Biochemist: The target is a WYL domain-containing protein from an unclassified Bacillus: MNSTLLRSLKEDSLLEIIYLSEKGQVSQRRIQVLDLTEEYVRAYCFLRKTNRTFKISNILSCRISSQRYKYSG

The starting binder is an antibody Fv, numbered sequentially along each chain: VH: EVQLVESGGALVQPGRSLRLSCAASGFTSDRYIMHWVRQAPGKGLEWVSGIDEGIEWIGYADSVKGRFTISRDNAKNSLYLQVNSLRAEDTALYYCVKTSVTLSESSLSYQLRVYWGQGTLVTVSS VL: DIVMTQFPLSLPVTPGEPASISCRSSQSYVGDDDFSTPDWYLQKPGQSPQLLIYLLSSRASGVPDRFSGSGSGTDFTLKISRVEAEDVGVYYCMQDLGQWTFGQGTRLEIK

Predicted starting complex, target first:
Amino acid sequence: MNSTLLRSLKEDSLLEIIYLSEKGQVSQRRIQVLDLTEEYVRAYCFLRKTNRTFKISNILSCRISSQRYKYSG
Amino acid sequence: EVQLVESGGALVQPGRSLRLSCAASGFTSDRYIMHWVRQAPGKGLEWVSGIDEGIEWIGYADSVKGRFTISRDNAKNSLYLQVNSLRAEDTALYYCVKTSVTLSESSLSYQLRVYWGQGTLVTVSS
Amino acid sequence: DIVMTQFPLSLPVTPGEPASISCRSSQSYVGDDDFSTPDWYLQKPGQSPQLLIYLLSSRASGVPDRFSGSGSGTDFTLKISRVEAEDVGVYYCMQDLGQWTFGQGTRLEIK
């Protein structure tokens, strides 16, 4: 988990994550990692079109995306 | 060592335009985002605009949308802010800000680094 | 829009004593009830702002461990365990949503 997040940050790579909200909802997100600690990830979330904080323990899976979205609002 | 130097601030009449510049040096290879933040005399900090070319993102505060334009020249390591239709409430010290994350070799961890310039003063007075 | 509200706005402190600065966001914006993680800045007199704390509780490089950040939901706190003369300045909390929203600032002064 953390090594993939760090690689995404170092390589400026998009991630696809499966995220569990505090309400128990599971969703797939595409994100660009901007900042990272042991507990939190700050990332641009393409679904929400805003920066978000994700709790790392709530990330059920993550992988480097083979598809890159290059759009700004 | 990262250094940011702003220029282009001046005393101008309302309705005029200025071009603010920020020259960056000592850059690292990490991904970075650039911002403009202003501070009116005796007041707090106010974000103005930001640019993240890695995701082709540009943002503006509502108070400056349509009047200000942020841009970068990567060949010159420079950030610009075109400030048009200036108003008295735009009077402020304008800071150039750079954010990046680097790997700390001593702890094998990553750290957020935020660099600020000294600011360039824009005074809009009738 | 998110509003960040700081309290107190002015904080006189005796050297060696602790200090606590509160920051409240008008909304919890982190996902479906996940927490906001503000950053904290210090602007010393006559200087540009400097990062103290990012992502709620992580200290920036070179920041002494007497500074700590905490909080959850919409309520966040910066604590200084023992104030020193060099800590004088204006403290800002900030929410990063792409756009940055600063609190109005807390001026820390030595009594």
């Amino acid at each position: 988990m953390n090594s993939t997040l760090l690689r995404s940050l170092k390589e400026d790579s998009l991630l696809e994550i499966i995220y569990l909200s505090e309400k128990g909802q599971v969703s797939q997100r595409r994100i660009q990692v901007l900042d990272l600690t042991e507990e939190y990830v700050r990332a641009y979330c393409f679904l929400r079109k805003t920066n978000r904080t994700f709790k790392i323990s709530n990330i059920l899976s993550c992988r480097i995306s083979s598809q890159r979205y290059k759009y700004s609002g | 060592e990262v250094q940011l130097v702003e220029s282009g601030g001046a005393l101008v009449q309302p309705g005029r335009s200025l071009r603010l510049s920020c020259a960056a040096s000592g850059f690292t290879s990490d991904r970075y985002i650039m911002h403009w933040v202003r501070q009116a005399p005796g007041k707090g900090l106010e974000w103005v605009s930001g640019i993240d070319e890695g995701i082709e993102w540009i943002g503006y505060a509502d108070s400056v949308k349509g009047r200000f334009t942020i841009s970068r020249d990567n060949a010159k390591n420079s950030l610009y802010l075109q400030v048009n239709s200036l108003r008295a409430e735009d009077t402020a010290l304008y800071y150039c800000v750079k954010t990046s994350v680097t790997l700390s070799e001593s702890s094998l961890s990553y750290q957020l680094r935020v660099y600020w310039g000294q600011g360039t003063l824009v005074t809009v007075s009738s | 829009d998110i509003v960040m509200t700081q309290f107190p706005l002015s904080l006189p402190v005796t050297p060696g004593e602790p200090a606590s600065i509160s920051c409240r966001s008008s909304q919890s914006y982190v996902g479906d009830d996940d927490f906001s993680t503000p950053d904290w800045y210090l602007q010393k007199p006559g200087q540009s702002p400097q990062l103290l704390i990012y992502l709620l509780s992580s200290r920036a490089s070179g920041v002494p461990d007497r500074f700590s950040g905490s909080g959850s939901g919409t309520d966040f706190t910066l604590k200084i365990s023992r104030v020193e003369a060099e800590d004088v300045g204006v403290y800002y909390c900030m929410q990063d949503l792409g756009q940055w929203t600063f609190g109005q600032g807390t001026r820390l002064e030595i009594k």

Where do they meet?

Structural biologist: VH covers the target's helical Leu6 and Leu9 and a patch around Asp12, Gln32, Tyr44 and Phe46. VL lies across strands bearing Tyr40, Arg42 and Thr53. All structures and binding effects here are computed, not observed.

Biochemist: Would swapping VH tyrosine 110 to proline, in CDR-H3, give me a better binder?

Structural biologist: Yes, a better one is predicted, and it becomes the parent for subsequent trials. Tyrosine contacts target Leu6, Leu36 and Thr37, hydrogen-bonding to the Thr37 backbone. Proline instead rests on Leu6 and Leu9, while VH Leu103 gains Leu9 and Lys10. A smaller residue may let the loop settle against the helix, outweighing contacts lost elsewhere with Asp35 and Leu36.

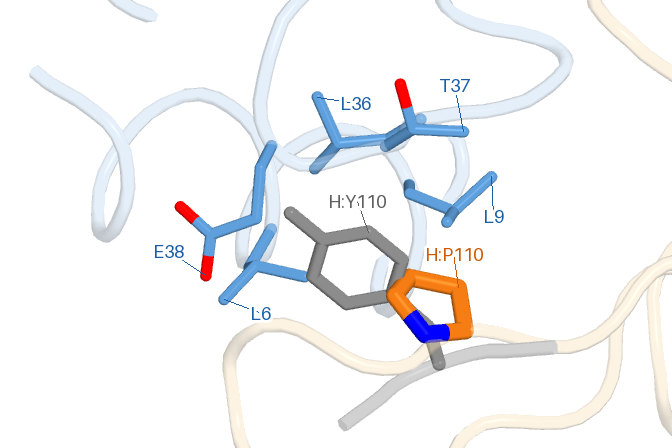
VH tyrosine 110 (gray) to proline (orange), with target Leu6, Leu9, Leu36 and Thr37 in blue. Here and below, any dashes link polar atoms that lie close in one sampled model; only those that persist from model to model count as bonds in the text.

Biochemist: How do you rate VL leucine 97 to threonine, in CDR-L3?

Structural biologist: Harmful, by prediction, so leucine stays. Both residues make backbone hydrogen bonds with target Thr50 and Asn51, and VL Asp33 trades contact with Ser21 for a salt bridge to Arg48. These contacts don't explain the decline.

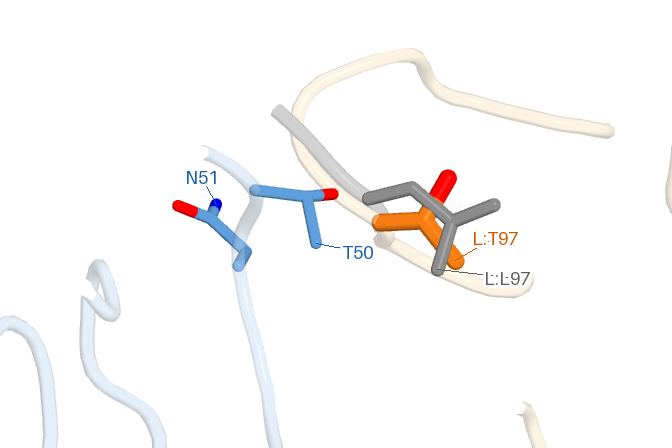
VL leucine 97 to threonine, with target Thr50 and Asn51.

Biochemist: Does VH isoleucine 58 to valine, in CDR-H2, enhance affinity over the parent?

Structural biologist: No, predicted affinity is comparable, and the parent stands. Neither side chain consistently reaches the target, which probably explains the tolerance, although VH Leu103 loses target Leu9.

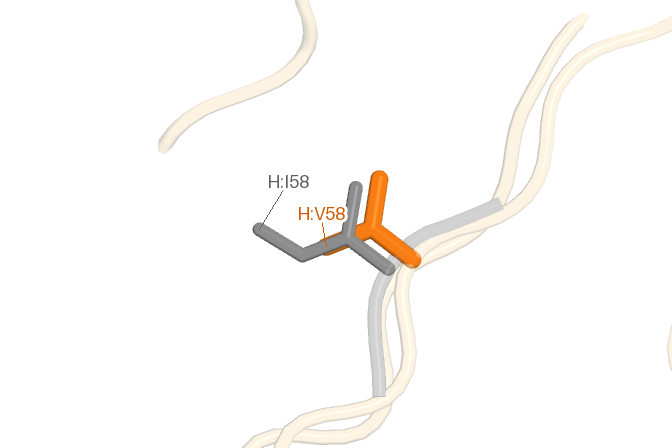
VH isoleucine 58 to valine, with no target residue near enough to draw.

Biochemist: Does pairing VH glycine 54 to isoleucine with VL aspartate 96 to leucine favour or disfavour binding?

Structural biologist: It strongly disfavours predicted binding, and both swaps are dropped. In the parent, VH Gly54 has no stable contact, whereas VL Asp96, in CDR-L3, salt-bridges target Arg42 and hydrogen-bonds to Asn51. The variant cannot be placed reliably on the target. Losing the carboxylate is a plausible cause, but neither swap is isolated.

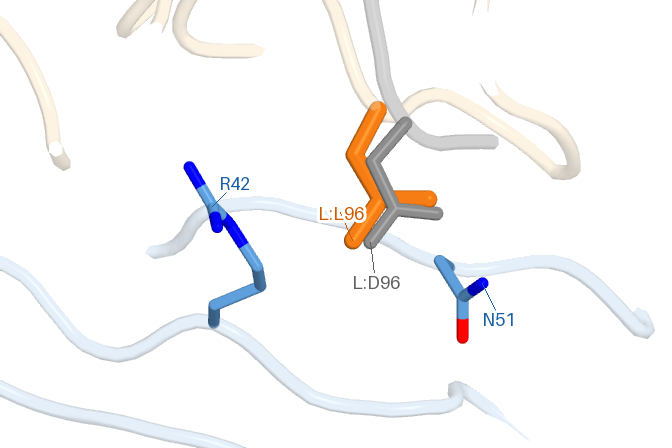
VL aspartate 96 to leucine, with target Arg42 and Asn51.

Biochemist: Would VH glycine 54 to leucine get me a better binder?

Structural biologist: Yes, a far better one in the predictions, and it is the new parent. Where glycine offers no side chain, leucine reaches from CDR-H2 to target Asp12 and Gln32. It probably fills vacant space against the carbon portions of these polar residues. VH Leu103 loses Leu9 meanwhile.

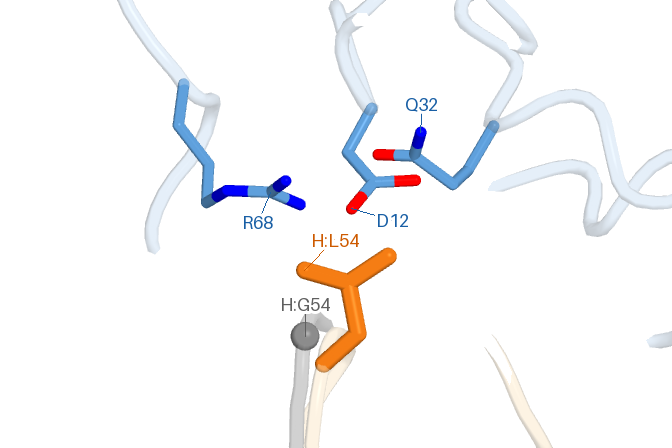
VH glycine 54 to leucine, with target Asp12, Gln32 and Arg68.

Biochemist: What is your rating of VL threonine 37 to serine, in CDR-L1?

Structural biologist: Most likely neutral, as modelled, so threonine remains. Serine keeps the hydrogen bond and packing with target Thr53, but loses the Tyr40 contact and a backbone hydrogen bond with Arg42. The shared hydroxyl may matter more than the methyl.

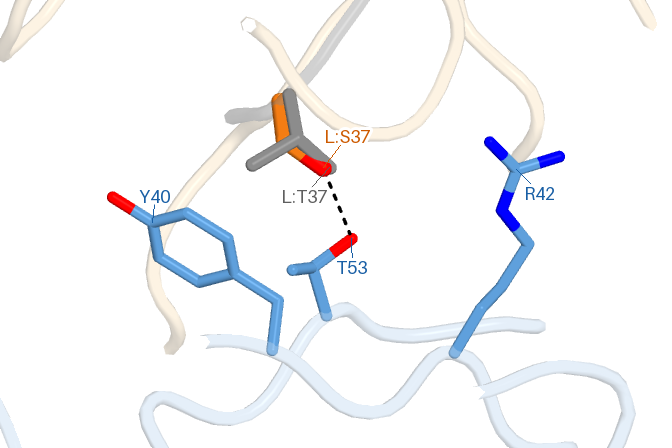
VL threonine 37 to serine, with target Tyr40, Arg42 and Thr53.

Biochemist: Is affinity enhanced by VH leucine 103 to valine, in CDR-H3?

Structural biologist: No, computed affinity is comparable, and the swap is left out. Valine retains target Lys10 and adds Leu6, while VL Phe35 loses Tyr40. Either aliphatic residue seems adequate beside the helix.

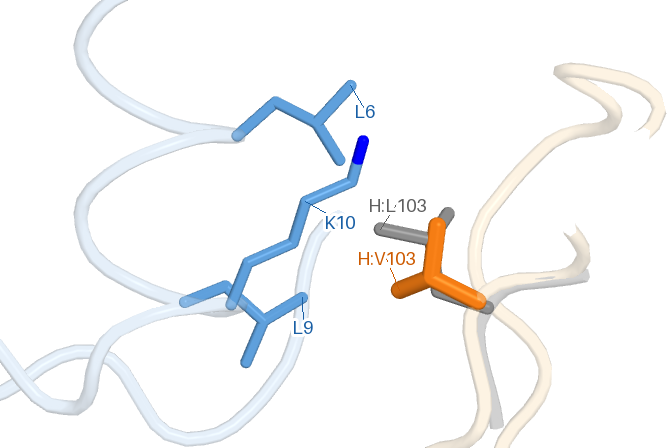
VH leucine 103 to valine, with target Leu6, Leu9 and Lys10.

Biochemist: Does VH isoleucine 55 to valine, in CDR-H2, work for or against binding?

Structural biologist: Heavily against, the predictions say, so isoleucine stays. It nestles against target Gln32, Tyr44 and Phe46, whereas valine holds no lasting contact. Valine is only one carbon smaller, suggesting that this partly aromatic patch demands a close fit.

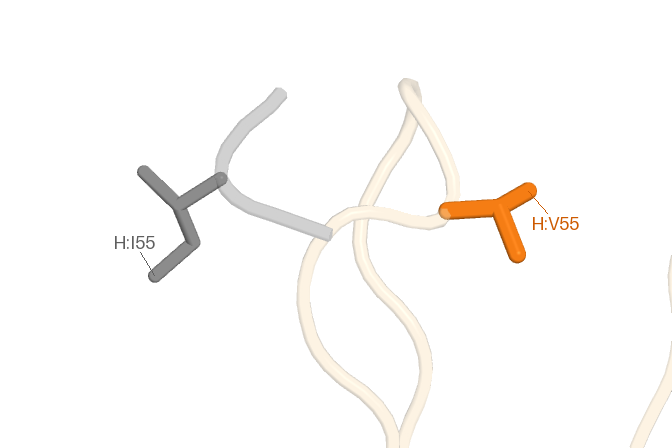
VH isoleucine 55 to valine, with the old binder overlaid on the new pose and no target residue near enough to draw.

Biochemist: Would ordering VH proline 110 to alanine with VL threonine 37 to serine give me a better binder?

Structural biologist: No, an equivalent one is expected, and the parent is unchanged. Alanine exchanges proline's packing against target Leu6, Leu9 and Leu36 for a hydrogen bond between its backbone and that of Leu36. Serine bonds to Thr53 but gives up Tyr40 and Arg42. Gains elsewhere, including a salt bridge from VH Glu105 to Lys10, may offset those losses.

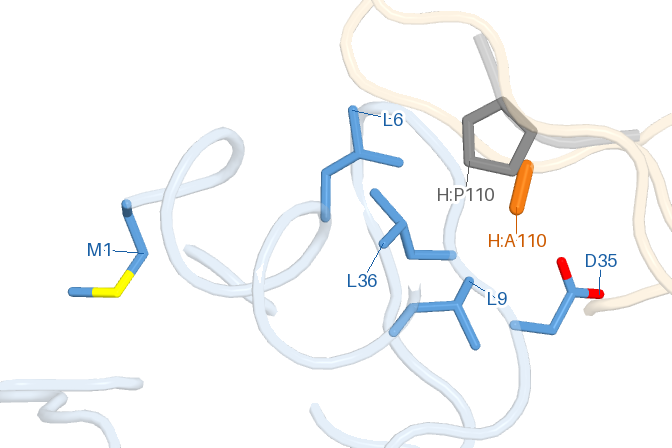
VH proline 110 to alanine, with target Leu6, Leu9, Asp35 and Leu36.

Biochemist: Rate VH leucine 108 to asparagine, in CDR-H3.

Structural biologist: Neutral, by prediction, so the parent holds. Leucine only grazes target Met1 and Leu6, while asparagine sits against Leu6 and hydrogen-bonds to Lys10. That bond may do little more than replace bonds to water.

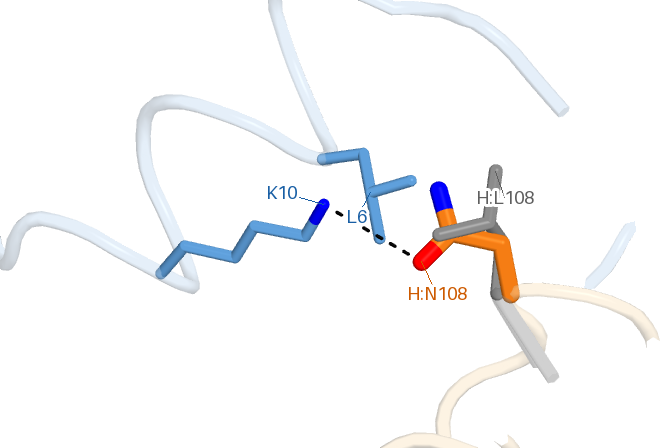
VH leucine 108 to asparagine, with target Leu6 and Lys10.

Biochemist: Does combining VH leucine 108 to asparagine with VH proline 110 to alanine enhance affinity?

Structural biologist: Yes, predicted affinity is enhanced, and both swaps enter the parent. Asparagine makes firmer contact with target Leu6, alanine merely brushes the leucines that proline lies against, and VH Leu103 regains Leu9. Neither swap brings a gain in its earlier trial, so they may reshape the loop together, though the contacts don't show how.

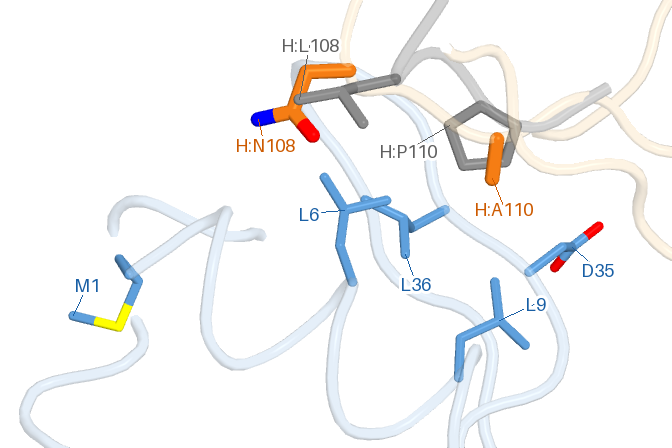
VH leucine 108 to asparagine and proline 110 to alanine, with target Met1, Leu6, Leu9 and Leu36.

Biochemist: Is binding favoured or disfavoured by VH aspartate 52 to glutamate, in CDR-H2?

Structural biologist: Disfavoured, as computed, so aspartate is kept. Both only skim target Leu34. However, VH Ile55 loses Phe46, VL Leu97 loses its backbone bond with Asn51, and VL Asp32 changes salt-bridge partners. The longer side chain may nudge the binder out of position.

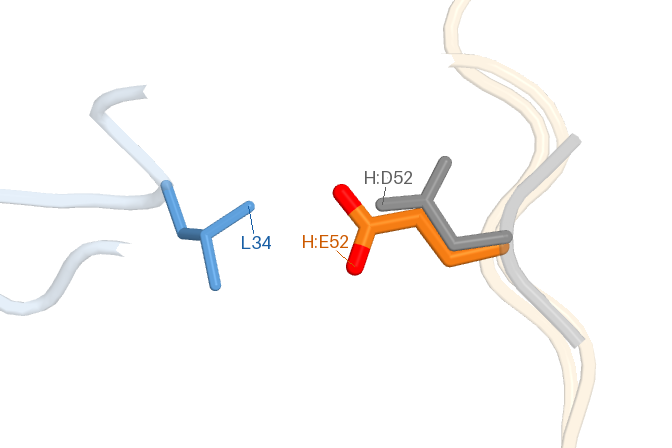
VH aspartate 52 to glutamate, with target Leu34.

Biochemist: Would VL leucine 55 to tyrosine plus VL glycine 98 to histidine make a better binder?

Structural biologist: No, a far worse one is predicted, and neither is adopted. In CDR-L2, leucine spans target Asp35, Leu36, Thr37, Tyr40 and Arg42. Tyrosine adds a hydrogen bond to Asp35 but loses Leu36 and Tyr40. In CDR-L3, glycine hardly meets the target, while histidine contacts Leu34 and Tyr44 and bonds to Asn51. VH Arg31 also loses its salt bridge with Asp12. Added bulk may disturb the fit, but either swap could be responsible.

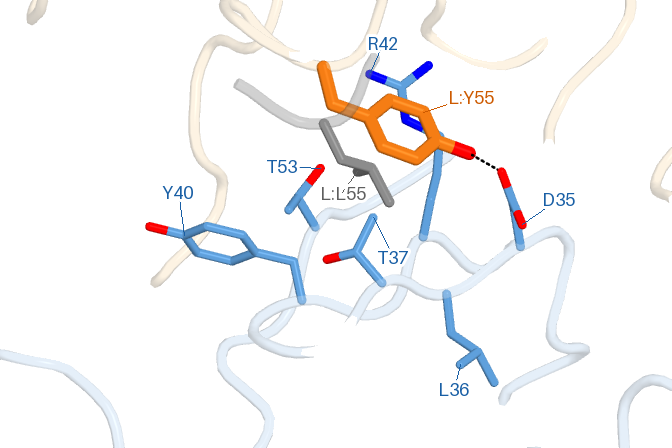
VL leucine 55 to tyrosine, with target Asp35, Leu36, Thr37, Tyr40 and Arg42.

Biochemist: How does VH glutamate 53 to lysine with VH isoleucine 55 to histidine rate?

Structural biologist: Very harmful, in the predictions, so the parent stays. VH position 53 makes no persistent contact either way, and histidine retains isoleucine's partners, target Gln32, Tyr44 and Phe46. Among other shifts, VH Leu54 loses Asp12 and VL Leu97 loses its Asn51 bond. The charge reversal or the more polar ring could be at fault, and this trial cannot separate them.

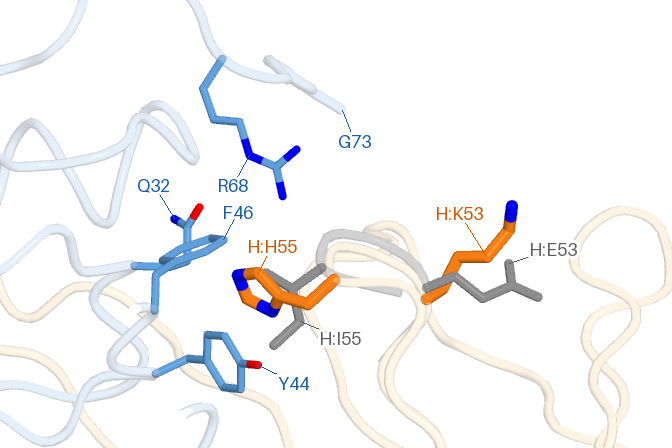
VH glutamate 53 to lysine and isoleucine 55 to histidine, with target Gln32, Tyr44, Phe46 and Arg68.

Biochemist: Does VH leucine 54 to arginine show enhanced affinity over the parent?

Structural biologist: No, predicted affinity is greatly diminished, and leucine remains. Arginine keeps contact with target Asp12 and adds a salt bridge to it, but loses Gln32. Pairing charges apparently cannot replace leucine's fit across both residues.

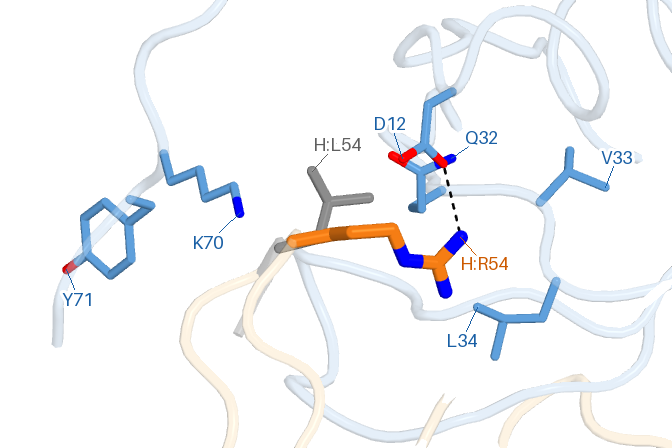
VH leucine 54 to arginine, with target Asp12, Gln32, Val33 and Leu34.

Biochemist: Which design comes out best overall?

Structural biologist: The one carrying VH glycine 54 to leucine, leucine 108 to asparagine and tyrosine 110 to alanine, with VL unchanged. It is predicted to bind far better than the start, with a confidently modelled interface.

Its sequence is: VH: EVQLVESGGALVQPGRSLRLSCAASGFTSDRYIMHWVRQAPGKGLEWVSGIDELIEWIGYADSVKGRFTISRDNAKNSLYLQVNSLRAEDTALYYCVKTSVTLSESSNSAQLRVYWGQGTLVTVSS VL: DIVMTQFPLSLPVTPGEPASISCRSSQSYVGDDDFSTPDWYLQKPGQSPQLLIYLLSSRASGVPDRFSGSGSGTDFTLKISRVEAEDVGVYYCMQDLGQWTFGQGTRLEIK

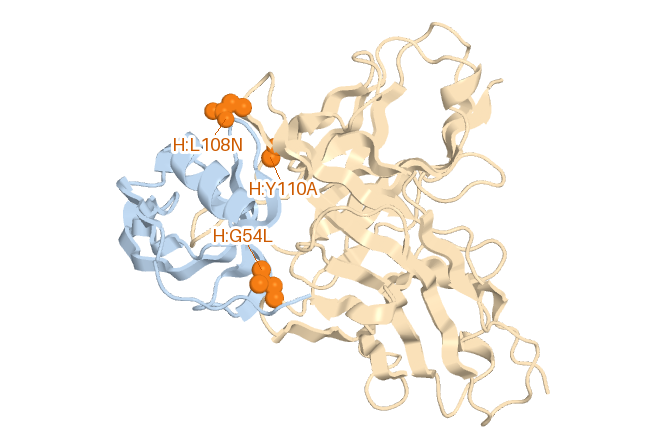
The whole final complex, with the target pale blue, the binder pale orange and side chains that differ from the start as orange spheres.

Biochemist: So what does this target want from a binder?

Structural biologist: The predictions favour closely fitting aliphatic side chains in CDR-H2: VH Leu54 against target Asp12 and Gln32, and VH Ile55 against Gln32, Tyr44 and Phe46. Beside the target helix, they favour a small residue at VH 110, best as alanine paired with VH Asn108, while VH 103 accepts leucine or valine.

They also support keeping VL Asp39 and VL Asp96 around target Arg42, VL Leu55 across Leu36 and Tyr40, and a hydroxyl at VL 37 for Thr53, though no trial isolates the need for these.

They argue against arginine at VH 54, valine at VH 55, glutamate at VH 52, threonine at VL 97, and enlarging VL 55 and 98 together. On this surface, an extra hydrogen bond or salt bridge appears to be worth less than preserving the fit.